Biochemist: The target is a Bacteroidota glycosyltransferase: MKNDFTKKCPELKENNYLLFLSRVHEKKGIDLLIKAYSKIFKETLKGSKIEIPKLVIAGPGLDTTYGQQMVDLITTLELPTDIVLFVGMLTGNAKWGAFYGCEAFVLPSHQENFGIALVEALACSKPVLISNKINIWREIESAGGGFVADDSIEGTENSLVRWIALTKQEKSIISKKARYTFEQYFTVSGATEKLSNLIIVSN
The starting design is an 82-residue minibinder: MEDLKPIKEYKLPKDKDGNPRRAILSQPTSDFGDGKYFIVVANYNSNDEIDSPVIVMVDDKKEAEKAIKLFKKILEKELKKQ

Folding the sequences together gives this model.
Amino acid sequence: MKNDFTKKCPELKENNYLLFLSRVHEKKGIDLLIKAYSKIFKETLKGSKIEIPKLVIAGPGLDTTYGQQMVDLITTLELPTDIVLFVGMLTGNAKWGAFYGCEAFVLPSHQENFGIALVEALACSKPVLISNKINIWREIESAGGGFVADDSIEGTENSLVRWIALTKQEKSIISKKARYTFEQYFTVSGATEKLSNLIIVSN
Amino acid sequence: MEDLKPIKEYKLPKDKDGNPRRAILSQPTSDFGDGKYFIVVANYNSNDEIDSPVIVMVDDKKEAEKAIKLFKKILEKELKKQ
């Protein structure tokens, strides 16, 4: 699975990366992500020794006006062409390889009814860095499977800075909590417990 | 549904306010989850819009269908208690 992804993204080589996987669309906050990432990258160049992961943006919609604006935004922000990678739509083993290989999944969406890619990331034990506009954000925050912030450049930046500042051990703990979040809320047994309770279900 | 392609809908007991509920067996629209299935337990509000869904990922279609039967039975018991 990881090999199937690395074949589609040879520029990544063996670098660590954050994964965005969704349709390239205004509602998904790709502009927020790129702008926040750019600020952090530029701070790193000012003498920080903190190594930051690359950013992989996967999904359909690059051929739209908005998709092209996002590609152009990399140039406008004067980012290197190999630090933010637009890989197009991923399917099958390449998609799962991208999840398994990432440090964390990022989705600063302005609106998400279901957050399917988020659930898939949690199933792969991947921490999620999301907005509070994704309907399942409370489950993430309650179980510790990731970070929740406003759907803004500042909120996205704060989540990224917080993630990058963690030690390898701290990241590993959150990765275990990501799997726990999946098992608690997004499995048959978890849903059975939720549906059986007359007690308040977390929003 | 934005990211899901529905396969089959199942009626579930209405909620206490008489709003309809459904279990929607689905797969991702772009083959993103090949071999995975999703159950959405959808609560419809007065505007016929899905509100507060319960989302479940399942590896096997038969397992998903069994789970939907179980959810229906649970919700039937809950309705009788109230």
């Amino acid at each position: 699975m990881k090999n199937d992804f690395t074949k589609k993204c040879p520029e990544l080589k063996e670098n660590n990366y954050l994964l965005f996987l969704s349709r390239v669309h205004e509602k998904k906050g790709i502009d927020l992500l790129i702008k926040a990432y750019s600020k952090i990258f530029k701070e790193t160049l000012k003498g920080s020794k903190i190594e930051i992961p690359k950013l992989v943006i996967a999904g359909p919609g690059l051929d739209t006006t908005y998709g092209q604006q996002m590609v152009d935004l990399i140039t406008t922000l004067e980012l290197p062409t190999d630090i933010v990678l637009f890989v197009g739509m991923l399917t099958g083993n390449a998609k799962w390889g991208a999840f398994y290989g990432c440090e964390a999944f990022v989705l600063p969406s302005h609106q998400e009814n279901f957050g399917i890619a988020l659930v898939e990331a949690l199933a792969c034990s991947k921490p999620v860095l999301i907005s509070n506009k994704i309907n399942i954000w409370r489950e993430i925050e309650s179980a510790g499977g990731g970070f929740v912030a406003d759907d803004s450049i500042e909120g996205t930046e704060n989540s990224l800075v917080r993630w990058i500042a963690l030690t390898k051990q701290e990241k590993s703990i959150i990765s275990k909590k990501a799997r726990y979040t999946f098992e608690q809320y997004f499995t048959v047994s978890g849903a059975t417990e939720k549906l059986s309770n007359l007690i308040i279900v977390s929003n | 549904m934005e990211d899901l392609k529905p396969i089959k809908e199942y009626k579930l007991p209405k909620d206490k306010d008489g709003n309809p509920r459904r279990a929607i067996l689905s797969q991702p629209t772009s083959d993103f989850g090949d071999g995975k299935y999703f159950i959405v337990v959808a609560n419809y509000n007065s505007n016929d819009e899905i509100d507060s869904p319960v989302i479940v990922m399942v590896d096997d279609k038969k397992e998903a269908e069994k789970a939907i039967k179980l959810f229906k039975k649970i919700l039937e018991k809950e309705l009788k208690k109230q």
How does it sit?

Structural biologist: Binder strands cover target F114, I116 and V119, and binder M57 forms a backbone hydrogen bond with target F186. The binder's helix lies against target V188, T192 and L195, while its loops reach target L21, K95 and W96. All structures and outcomes here are model predictions, untested by experiment.

Biochemist: With that as the reference, what do the binder swaps P53F and V54L do?

Structural biologist: These strand residues touch target F114 and K194, respectively. The predicted effect is positive, and this design becomes the reference. F53 keeps F114 and adds target N135, I136, I199 and V201, while L54 adds A191, L195 and L198. Larger hydrophobic side chains probably bury more nonpolar surface, though neither swap is tested alone.

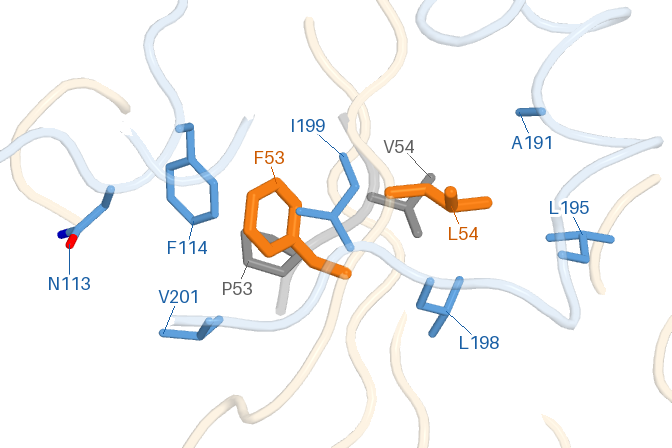
P53F and V54L near target F114, L195 and L198, with old side chains gray, new ones orange and target residues blue. The close-ups each come from a single predicted structure, whose polar contacts are dashed; the text follows the consensus of the predictions, so the two can differ.

Biochemist: And E2D with L70I?

Structural biologist: Loop residue E2 forms a salt bridge with target K27, and helix residue L70 meets target T192. The predicted effect is neutral. D2 hydrogen-bonds to target N113 instead, perhaps compensating, and I70 only grazes T192.

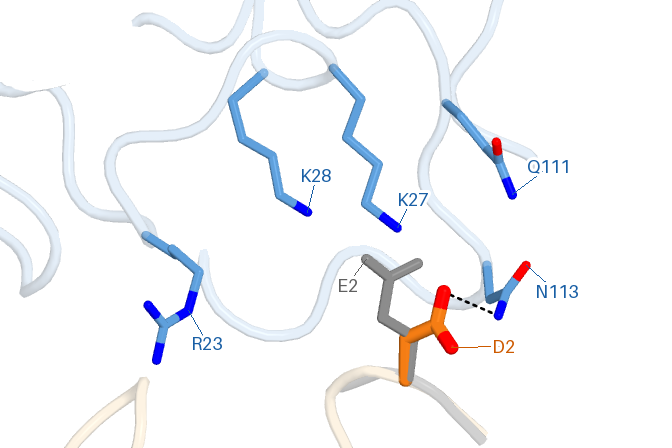
E2D beside target K27, K28 and N113.

Biochemist: What about L4F and M57V?

Structural biologist: Both sit in strands, L4 against target F114 and I116, M57 against target W96, V119, E120 and F182. This design is expected to be a much weaker binder. F4 loses I116, and V57 keeps only F182 and the backbone bond. Valine probably lacks methionine's reach, but F4 may share the blame, and binder D31 also loses a salt bridge to target R23.

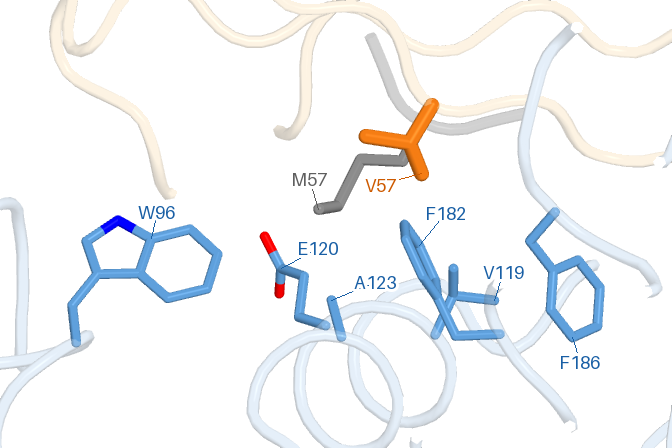
M57V among target W96, V119, E120 and F182.

Biochemist: How do R21I and D34S fare?

Structural biologist: Strand residue R21 has no lasting contact, and loop residue D34 brushes target G92 and K95. We expect a stronger binder, so both swaps join the reference. I21 meets target L198, while S34 nestles against target K95 and W96, hydrogen-bonding to W96's backbone and to E120. Serine plausibly suits an acidic neighbour that would repel aspartate, though the new hydrophobic contact could matter too.

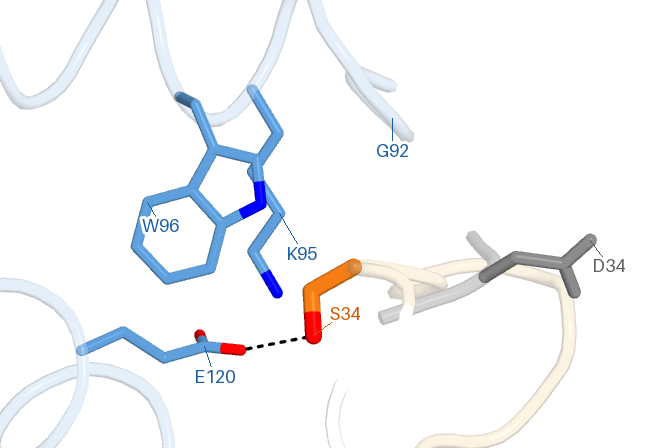
D34S near target K95, W96 and E120, with the old binder laid onto the new pose.

Biochemist: Take D15A with N43R.

Structural biologist: D15, in a loop, touches target I199, and strand residue N43 hydrogen-bonds to target L198's backbone. Predicted binding is essentially unchanged. Both contacts survive, and R43 also bonds to target I200's backbone, apparently to little benefit.

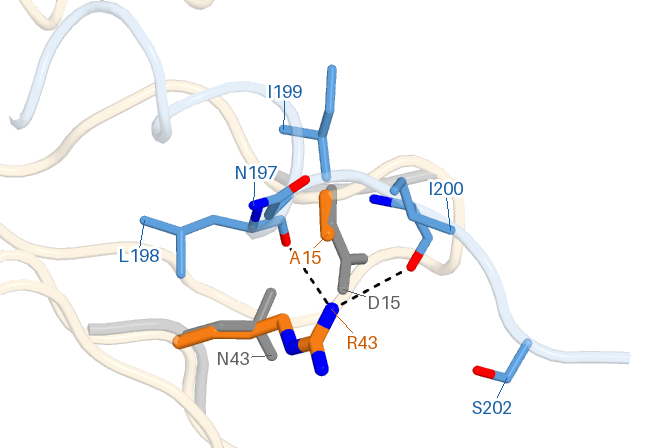
D15A and N43R near target L198, I199 and I200.

Biochemist: What happens with K16L and I55L?

Structural biologist: Loop residue K16 skims target I199, while strand residue I55 rests on target F114 and F186. The predicted effect is negligible. L16 settles against I199 and L55 adds target V119, but leucine probably just fills isoleucine's role.

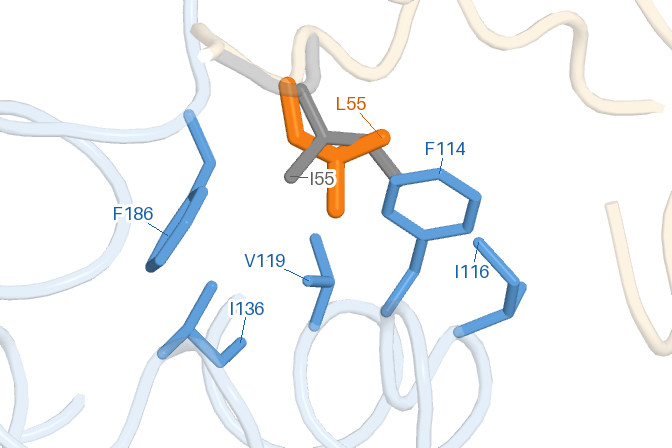
I55L among target F114, V119 and F186.

Biochemist: And I55L paired with N43R?

Structural biologist: The reference's I55 contacts target F114 and F186, and its N43 bonds to target L198. Again the predicted effect is neutral. R43 keeps that bond and L55 gains V119, while binder I50 slips off F114, possibly an even trade.

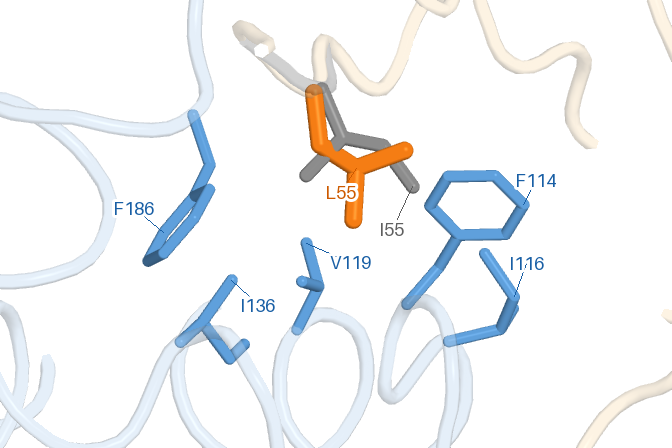
I55L beside target F114, I116 and V119.

Biochemist: How about E2T and L79Y?

Structural biologist: E2 now pairs with target K27 and K28, and helix residue L79 touches target I199. This design should bind about as well as the reference. T2 loses the salt bridges and Y79 has no lasting contact, suggesting that neither original interaction is essential.

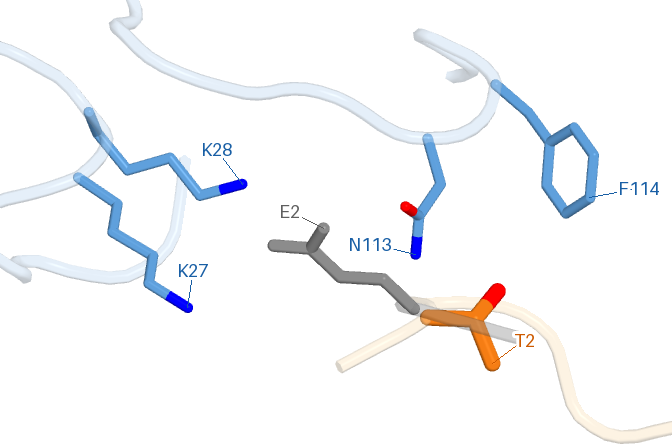
E2T near target K27, K28 and N113.

Biochemist: What do K36L and L79F give?

Structural biologist: Loop residue K36 lies against target W96, and L79 against target I199. The predicted effect is negative. Both contacts persist, so they explain little. Elsewhere, binder D31 loses its salt bridge with target R23 as binder S30 gains hydrogen bonds, hinting at an unfavorable loop shift.

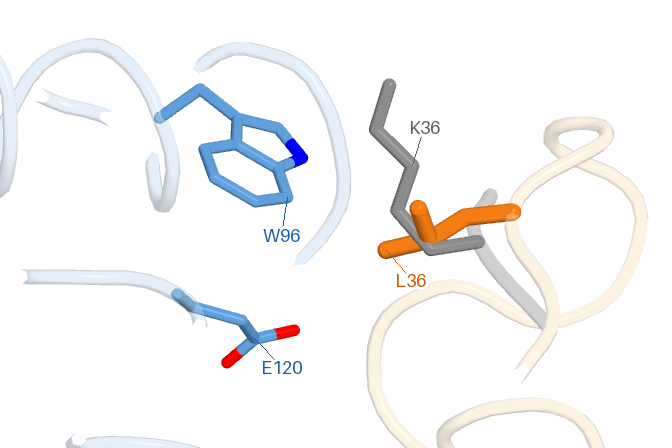
K36L beside target W96 and E120.

Biochemist: Then D15S with L54I?

Structural biologist: D15 touches target I199, and L54 meets target K194, L195 and L198. No real change in affinity is predicted. S15 makes only glancing contact, while I54 keeps the same partners, so either hydrophobic isomer seems to fit.

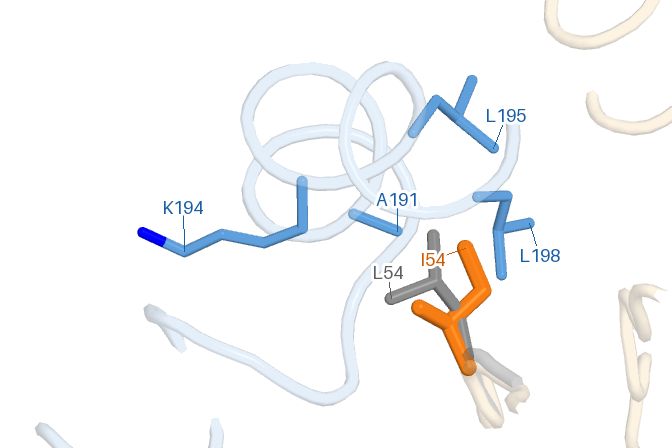
L54I against target K194, L195 and L198.

Biochemist: What if D31G accompanies L79F?

Structural biologist: Besides pairing with target R23, loop residue D31 touches target P60 and M89, while L79 meets I199. A weaker binder is expected. G31 loses the salt bridge, and F79 leaves I199. Glycine removes the charge and may loosen the loop, but L79F appears in both this setback and the earlier one, so the cause is uncertain.

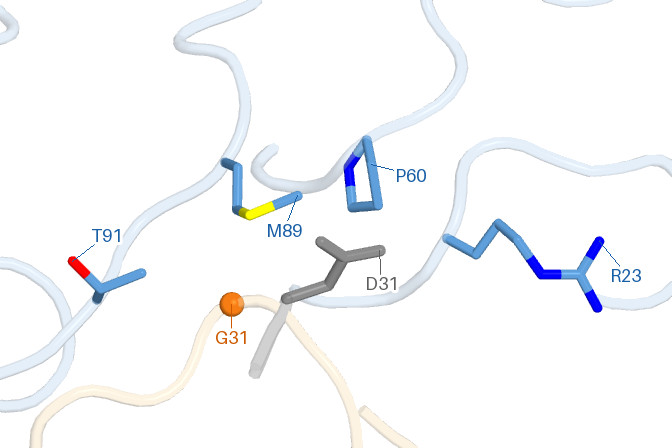
D31G near target R23, P60 and M89.

Biochemist: And D17K with V56S?

Structural biologist: Loop residue D17 hydrogen-bonds to target S202, and strand residue V56 contacts target T187 and V188. Predicted binding holds steady. K17 still touches S202, and S56 gives up V188 but bonds to T187's backbone, which may offset the loss.

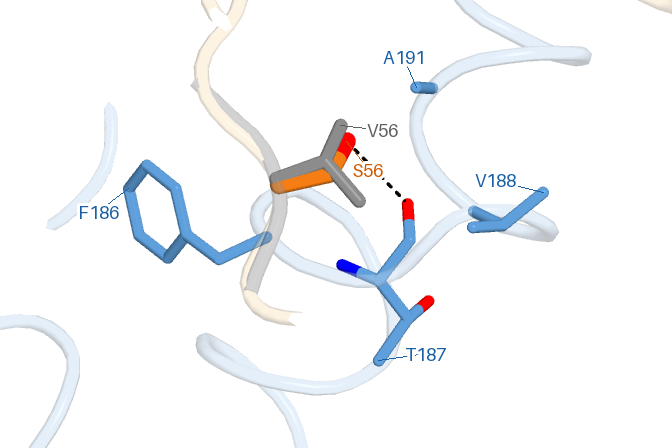
V56S beside target T187 and V188.

Biochemist: What comes of D3N and N43Q?

Structural biologist: D3, in a loop, sits near the like-charged target E112, and N43 bonds to target L198's backbone. The predicted effect is neutral. N3 removes the repulsion, while Q43 touches L198 without the bond. These changes may cancel, or both may be minor.

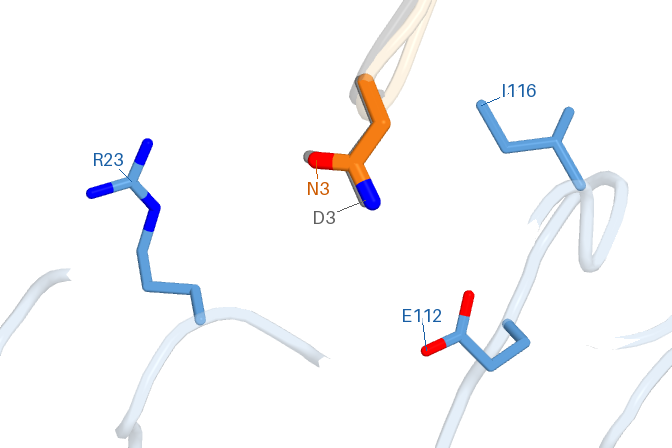
D3N near target E112 and I116.

Biochemist: How do E2L and E78L compare?

Structural biologist: E2 pairs with target K27 and K28, and helix residue E78 touches target S196. The design is expected to bind neither more nor less strongly. L2 loses contact, while L78 adds target L195 and I199, perhaps balancing it.

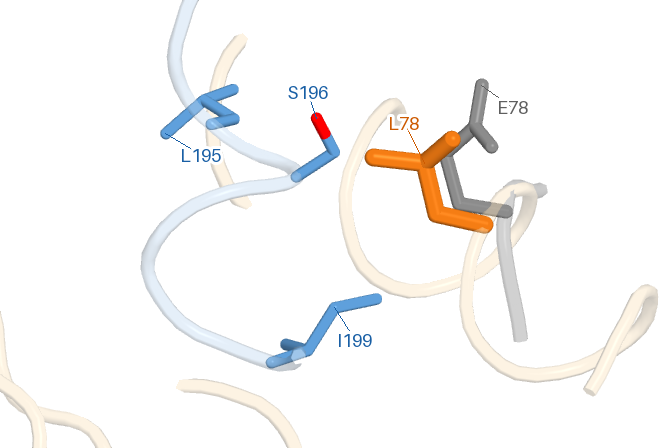
E78L near target L195, S196 and I199.

Biochemist: What about L70Y and E78D?

Structural biologist: These helix residues meet target T192 and S196, respectively. Little difference is predicted. Y70 keeps T192, and the shorter D78 scarcely reaches S196, suggesting that this edge tolerates different sizes.

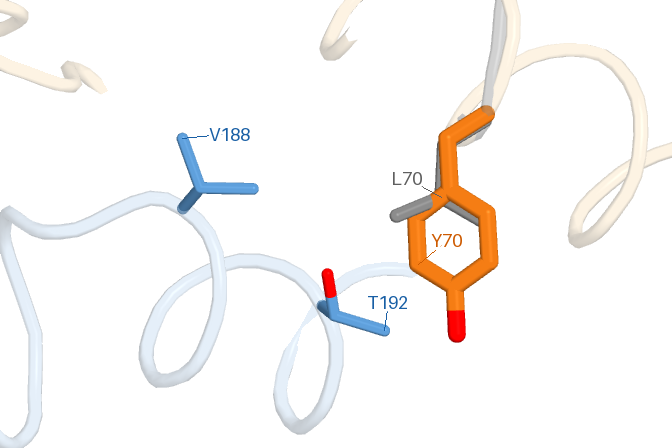
L70Y beside target V188 and T192.

Biochemist: And I55L with I74V?

Structural biologist: I55 contacts target F114 and F186, and helix residue I74 contacts target T192 and L195. The modelled affinity stays level. L55 adds target I116 and V119, and V74 keeps its partners, probably because both remain hydrophobic.

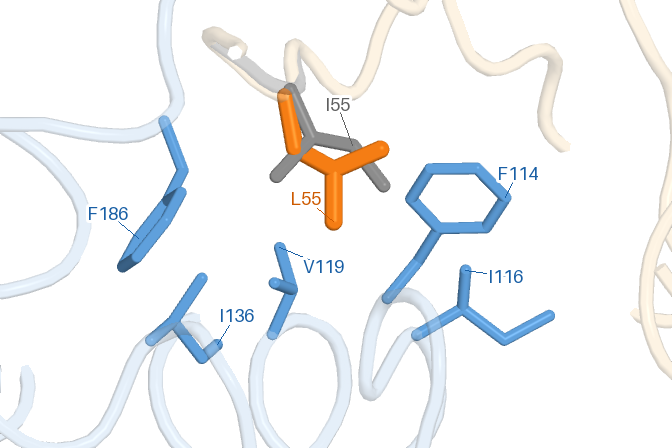
I55L among target F114, I116, V119 and F186.

Biochemist: What do K36R and I55N do?

Structural biologist: K36 leans on target W96, and I55 on target F114 and F186. Here the predicted effect is negative. R36 keeps W96, while N55 keeps F186 and bonds to F114's backbone, and binder L4 and P28 lose hydrophobic contacts. A polar amide likely suits this nonpolar patch poorly, whereas leucine is tolerated, though K36R may contribute.

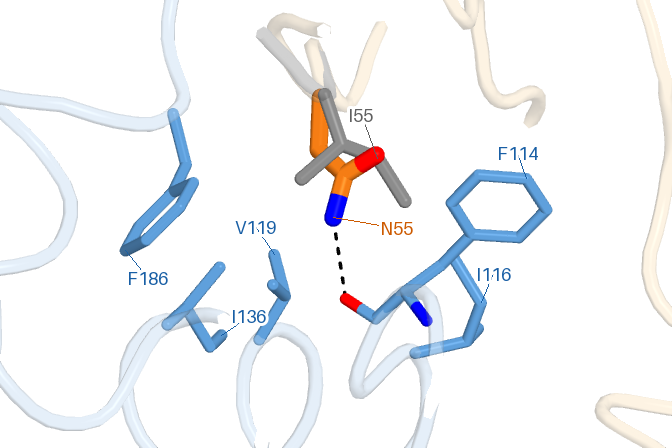
I55N among target F114, V119 and F186.

Biochemist: And F32Y with I50L?

Structural biologist: Both are loop residues. F32 contacts target L21, S22, R23 and P60 and hydrogen-bonds through its backbone to K95, while I50 touches target F114. This design is expected to be a weaker binder. Y32 has no lasting contact, L50 only skims F114, and binder D31 trades target R23 for K95, nearing the like-charged E120. The added hydroxyl may not fit, displacing the loop, but I50L is not ruled out.

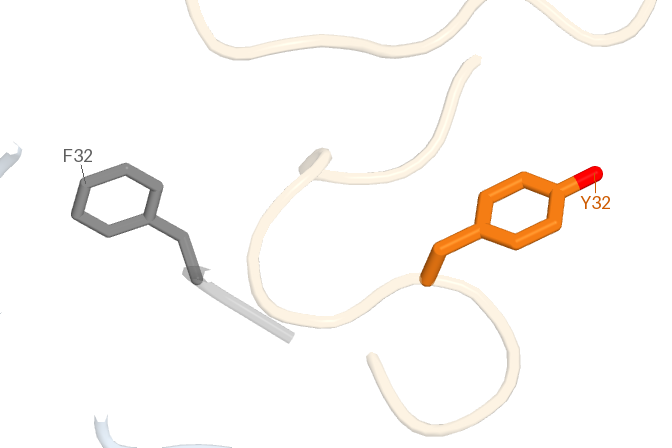
F32Y with the old binder laid onto the new pose and no target residue close enough to be drawn.

Biochemist: Which design comes out best?

Structural biologist: The reference carrying R21I, D34S, P53F and V54L, which has a confidently predicted interface and is expected to be a much stronger binder than the start: MEDLKPIKEYKLPKDKDGNPIRAILSQPTSDFGSGKYFIVVANYNSNDEIDSFLIVMVDDKKEAEKAIKLFKKILEKELKKQ

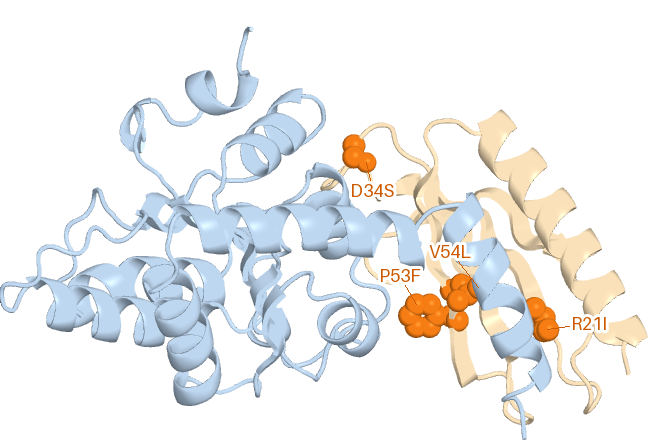
The final complex, with the target pale blue, the binder pale orange and side chains that differ from the start as orange spheres.

Biochemist: So what does this target want?

Structural biologist: The predictions favor hydrophobic coverage of two patches. Around target F114 and F186, that means phenylalanine at binder 53 and isoleucine or leucine at 55, with methionine at 57 reaching toward target W96 and V119. Around target L195 and L198, it means leucine or isoleucine at binder 54 and isoleucine at 21, supported by the helix's F71 and I74.

They also favor a binder loop with D31 pairing with target R23, F32 against target L21 and P60, and S34 bonding to target W96 and E120. Binder positions 2, 15, 43, 70 and 78 seem tolerant, and extra contacts there bring no clear predicted gain. Avoid shortening M57, making position 55 polar or disturbing that loop, and be wary of swapping K36 or introducing F79, remembering that each of these warnings comes from paired swaps.